# A nanobody against a SnoaL-like domain-containing protein

The target is a SnoaL-like domain-containing protein from Xylariales.

Target sequence: MAAPQETSSSLAQKKLKTREFYQSYLDACNDQDWDRMQQFYALPHVLVDGEPRTPSQLIERAKSMVAGFADWRLEIWHFAVDGDLIYVHLKLGGTHTAAFHGVEPTGRRVDTTEFALYRLVDGKFVEIWPMLNMEAVMSQIQ

Starting nanobody, numbered sequentially along the chain: EVQLVESGGGLVQAGGSLRLSCVASGITSLSVQMAWYRQPPGNERDWVATIILGRTFYADSVKGRFTVSRDNAKNTLYLQMNSLEPEDTATYYCWDQKYEIWGQGTLVTVSS

Predicted complex (target, then binder):
Amino acid sequence: MAAPQETSSSLAQKKLKTREFYQSYLDACNDQDWDRMQQFYALPHVLVDGEPRTPSQLIERAKSMVAGFADWRLEIWHFAVDGDLIYVHLKLGGTHTAAFHGVEPTGRRVDTTEFALYRLVDGKFVEIWPMLNMEAVMSQIQ
Amino acid sequence: EVQLVESGGGLVQAGGSLRLSCVASGITSLSVQMAWYRQPPGNERDWVATIILGRTFYADSVKGRFTVSRDNAKNTLYLQMNSLEPEDTATYYCWDQKYEIWGQGTLVTVSS
């Protein structure tokens, strides 16, 4: 059987399914479900800005964030797919309730955005380009 | 049915070299990520090397001595092992990320 030809309807369906997949990843992150979150990452490595990280290393970074901001939450603002690339603009934030990067809890609200790219291959993230501006986070709690 | 078959293991003197092969069958192309692991006798399986999106990465214990490469025409992943030490004695396994499968392993014994 010949491979199906991609049409504009087929591309729209792929985008919708990919967005639903990405939302399930964000749901795992927002629920702080580390075991489920880990299942989205390629083994043994995901490339992050071209450097290999283990899924455990990615989870530890997420844990570090929520350690300072227990209600840290991410949501999709803009979403696009091109081939195996996911382009996403995220709204994210939380409340500074514990020590974070040397700053004692302030109770202040952080609201910021992040543009990020993901390469999705065979149901796993194999490469990520996160672009969270930590200076923007830190300026809101200092 | 996708299968990985490792070969090239054997007995070698310390300082020697071996080249391991992992032939993937039942596929049209190798996965974008493949890896080598090893399991020393009586120990857990340890990561050795990864090839991902054409780039290579190595455990500190093997950097400079081992090289992973692939031949897409033969659906084969290689591990070139140079300057072998007795601590390299292990069963070596190939891992394919796409199908989440291991090969059967090939035994490498490095004698002092």

All structures here are computed, and every binding outcome is a prediction drawn from a modelled interface rather than a measurement.

## Contact residues across the three CDRs

Binder Arg55, in CDR2, rests against target Gly50 and hydrogen-bonds to its backbone. What does R55S do to the starting design?

Prediction: The mutation is expected to reduce affinity, so the starting design remains the current lead. The new complex cannot be modelled reliably, but serine is probably too short to reach the backbone that arginine binds.

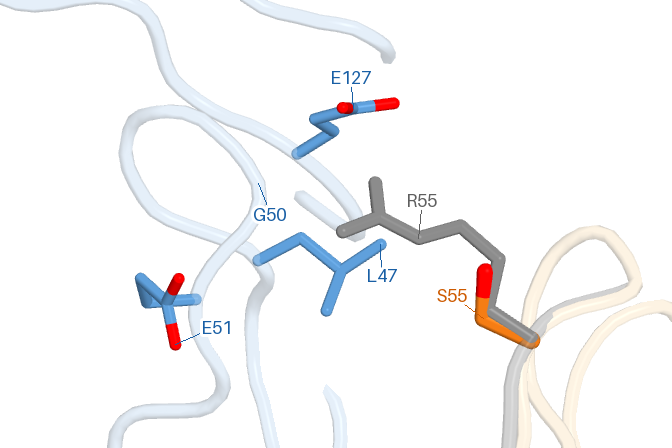
R55S near target Leu47, Gly50, Glu51 and Glu127, with the old side chain gray, the new one orange and target residues blue. Throughout, dashed lines are the polar contacts of just the one model drawn; the discussion ignores those that don't recur across predictions.

Binder Val32, in CDR1, touches Val121 on a target strand. How does V32I fare?

Prediction: This is a predicted loss, and the contacts of Ile32 are uncertain. Isoleucine adds just one carbon, which suggests little spare room at this hydrophobic contact.

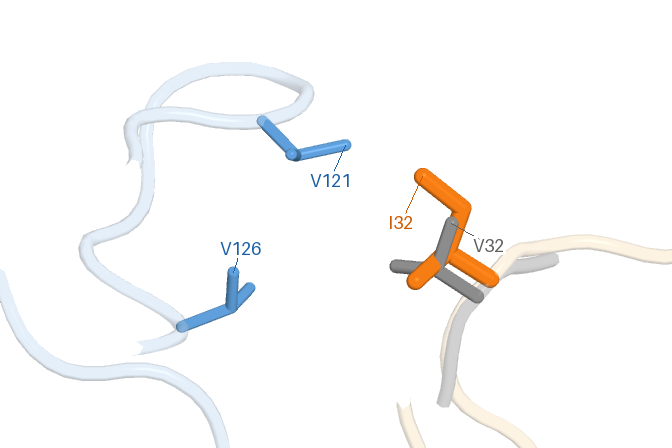
V32I beside target Val121 and Val126.

Binder Gln97, in CDR3, lies against Ala42 in a target loop. What follows from Q97F?

Prediction: The mutation is predicted to be damaging. No dependable binding arrangement emerges; a rigid ring may fit this loop less well than the slimmer, flexible glutamine.

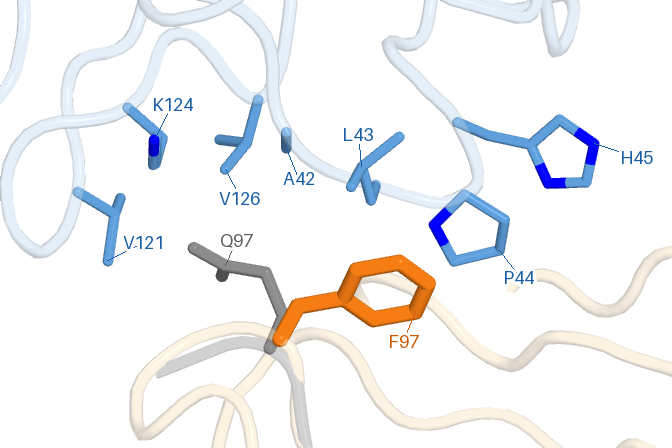
Q97F laid onto the current lead's pose, near target Ala42, Leu43, Pro44 and His45.

Binder Phe57, in CDR2, covers target Leu47 and Pro52. What is the effect of F57W?

Prediction: Affinity is expected to fall. The placement of Trp57 is unresolved, but its larger ring system may overfill a hydrophobic patch that suits phenylalanine.

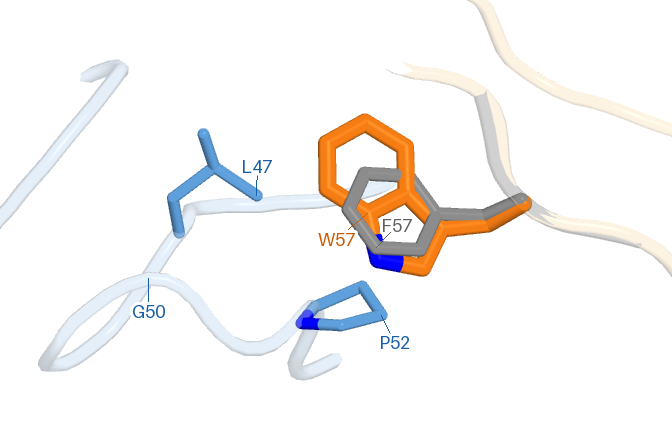
F57W laid onto the current lead's pose, with target Leu47, Gly50 and Pro52.

Binder Ile52, also in CDR2, meets target Leu47. How does I52L compare?

Prediction: The result is a predicted loss, with no trustworthy model of the new contacts. Since the two side chains match in size, the position of the branch may matter.

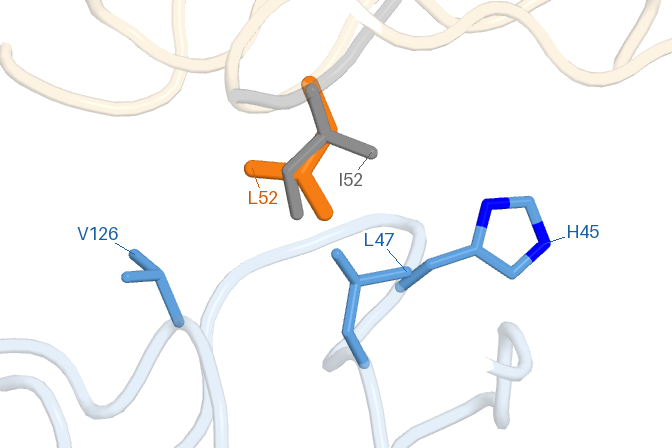
I52L among target His45, Leu47 and Val126.

Binder Glu100, in CDR3, forms a salt bridge with target Lys124. What happens with E100Y?

Prediction: This mutation is expected to reduce affinity. Where the tyrosine would sit is unclear, but a neutral side chain cannot keep the charge pairing, which is the likely cost.

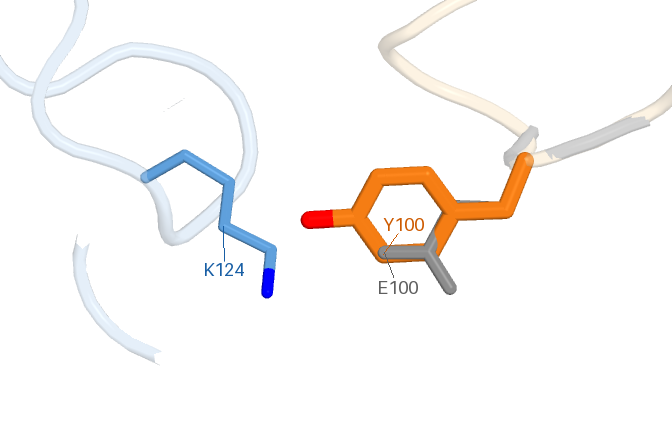
E100Y laid onto the current lead's pose, beside target Lys124.

Binder Ala35, in CDR1, sits against target Pro44. What does A35Y do?

Prediction: It is predicted to be damaging, and the nanobody cannot be placed with confidence. Binder Gln33, Trp47 and Thr50 already surround this proline, so tyrosine probably lacks space.

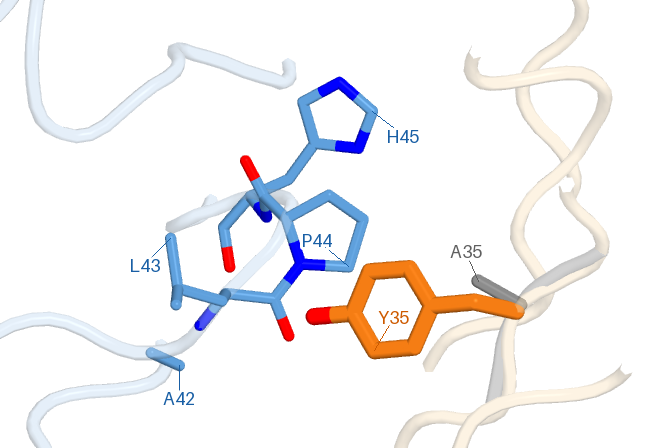
A35Y laid onto the current lead's pose, facing target Ala42 through His45.

Binder Leu53, in CDR2, leans on target Arg119 and Glu127. How does L53F fare?

Prediction: It gives a predicted loss, leaving the starting design as the current lead. The new contacts are undetermined; a flat ring may fit these strand residues less well than leucine does.

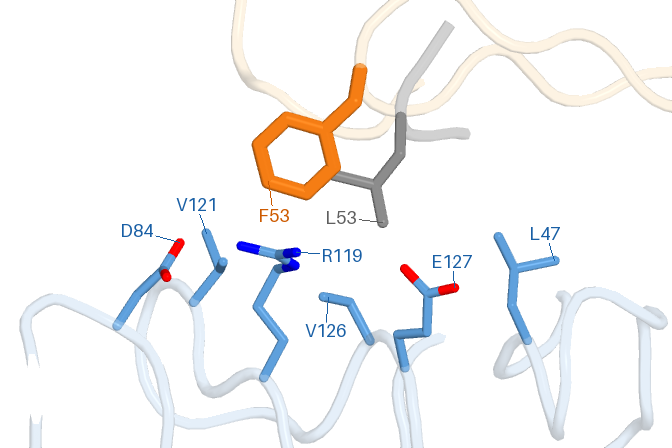
L53F near target Leu47, Arg119, Val126 and Glu127.

## In and around the CDR1 and CDR2 contacts

Binder Thr56, in CDR2, has no persistent contact with the target. What is the effect of T56P?

Prediction: The mutation is expected to enhance affinity greatly, and this design becomes the current lead. Pro56 makes no steady contact either, so direct contacts do not explain the result. Proline restricts the backbone and may hold the neighboring binder residues Arg55 and Phe57 in a shape suited to the target.

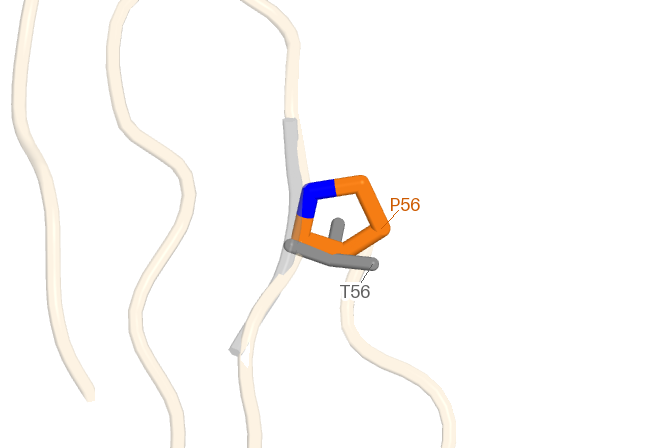
T56P, with no target residue close enough to be drawn.

With Pro56 in place, binder Val32 still touches target Val121. What follows from V32L?

Prediction: This is a large predicted loss, and the model settles on no reliable complex. Both isoleucine and leucine fall short here, consistent with a size limit near that of valine.

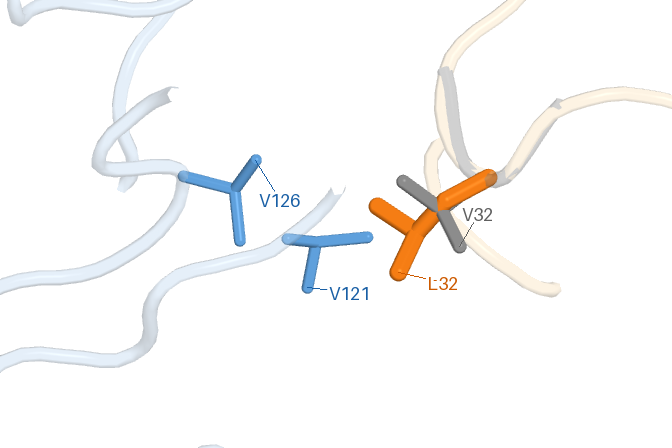
V32L laid onto the current lead's pose, with target Val121 and Val126.

Binder Leu53 now contacts target Val126 as well as Arg119 and Glu127. How does L53F fare in this setting?

Prediction: It is predicted to be highly damaging, again without a dependable placement. The same direction in both backgrounds suggests that the ring itself is a poor fit.

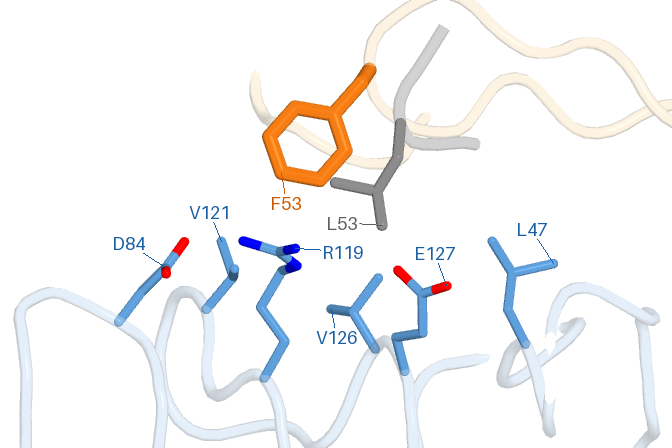
L53F in the Pro56 design, near target Arg119, Val121, Val126 and Glu127.

Binder Phe57 still lies over target Leu47 and Pro52. What does F57D do?

Prediction: The mutation is expected to reduce affinity sharply. Its contacts cannot be assigned, but a short, charged aspartate is probably a poor partner for these nonpolar residues. Together with F57W, this suggests that both size and hydrophobicity matter.

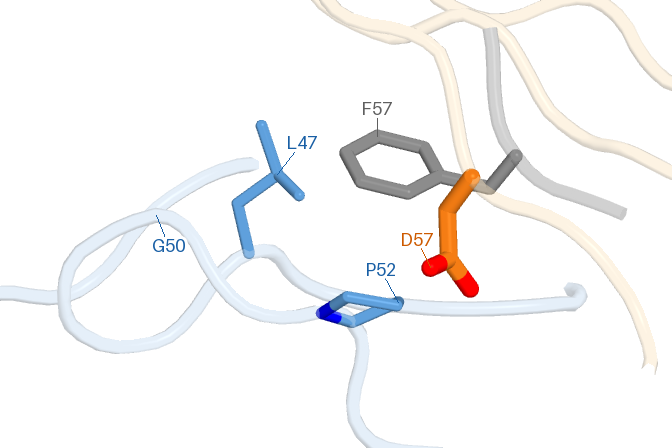
F57D beside target Leu47, Gly50 and Pro52.

Binder Leu30, in CDR1, makes no lasting contact with the target. What happens with L30I?

Prediction: The mutation is predicted to be advantageous, and Ile30 joins Pro56 in the current lead. It gains no steady target contact, so the cause is uncertain. Branching nearer the backbone might help shape CDR1.

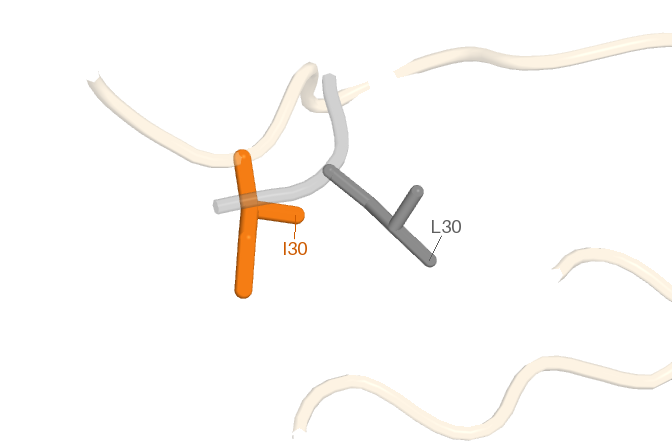
L30I, with no target residue near enough to show.

## CDR3 contacts and the CDR2 backbone

Binder Gln97 still rests on target Ala42. How does Q97R compare with the current lead?

Prediction: It brings a large predicted loss, and the bound arrangement is left in doubt. Arginine and phenylalanine differ chemically but are both larger than glutamine, so crowding is a plausible shared cause.

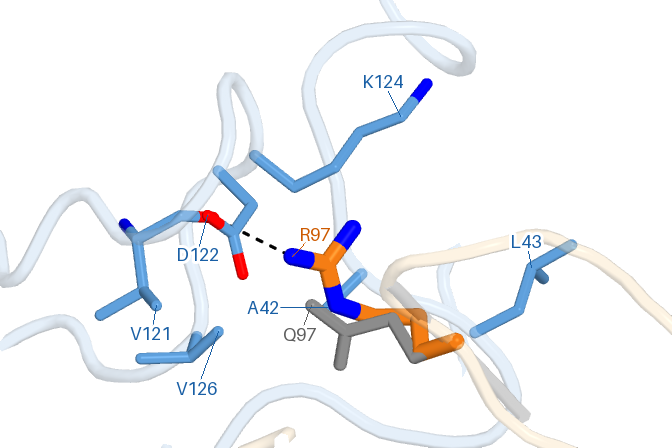
Q97R near target Ala42, Leu43, Asp122 and Lys124.

Binder Pro56 has no regular partner on the target. What does the reversal P56T do with Ile30 present?

Prediction: It is expected to reduce affinity, so Pro56 stays. The restored threonine has no steady contact either, which supports an indirect role for proline, perhaps through loop shape.

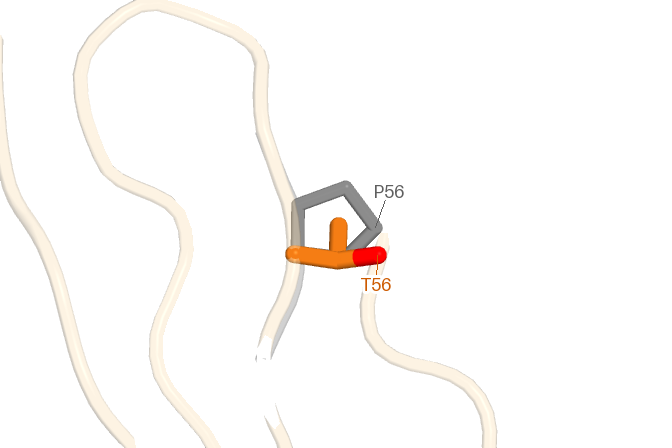
P56T, with no target residue within drawing distance.

Binder Lys98, in CDR3, lies against Asp122 in a target loop. What is the effect of K98T?

Prediction: The mutation is predicted to be tolerated, with essentially no change, and the current lead keeps Lys98. Thr98 still touches Asp122 and adds a hydrogen bond to it. That bond may offset any attraction lost with lysine's positive charge.

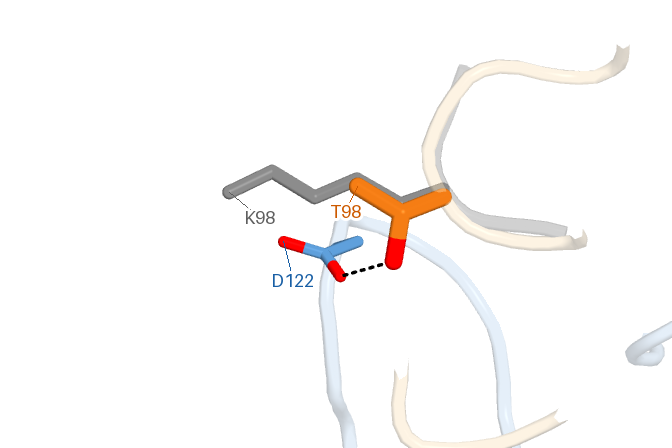
K98T beside target Asp122.

## The whole interface

The best design carries L30I and T56P, a large predicted gain over the start, and its interface is modelled with confidence.

Final sequence: EVQLVESGGGLVQAGGSLRLSCVASGITSISVQMAWYRQPPGNERDWVATIILGRPFYADSVKGRFTVSRDNAKNTLYLQMNSLEPEDTATYYCWDQKYEIWGQGTLVTVSS

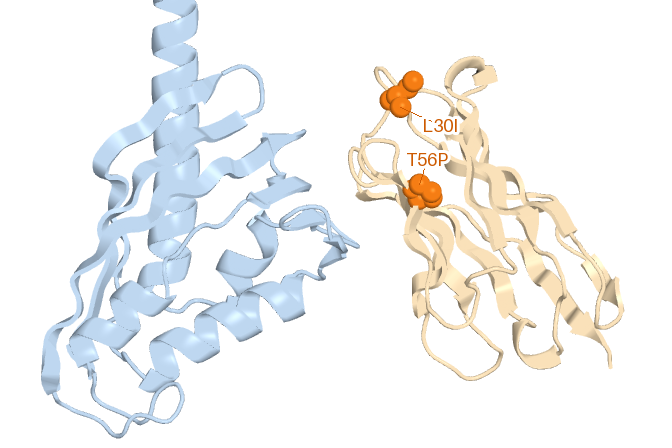
The final complex, with the target pale blue, the binder pale orange and the side chains from L30I and T56P as orange spheres.

The predictions favor a binder that fits closely around the target loop from Ala42 to His45. Binder Gln33 and Trp95 hydrogen-bond to its backbone, Gln97 meets Ala42, and small Ala35 joins aromatic Tyr37 and Trp47 around Pro44.

On the target's strands, they favor hydrophobic side chains of particular shapes: binder Val32 on Val121, Ile52 on Leu47, Phe57 on Leu47 and Pro52, and Leu53 across Leu47, Arg119, Val126 and Glu127. The preferred polar partners are a long hydrogen-bond donor at binder position 55 for target Gly50 and an acid at 100 for target Lys124. Binder position 98 accepts lysine or threonine.

The predictions argue against enlarging binder residues 32, 35, 53, 57 or 97, shifting the branch at 52, putting an acid at 57, or removing the polar links at 55 and 100. They favor preserving those contacts and adding Pro56 and Ile30, which appear to help indirectly.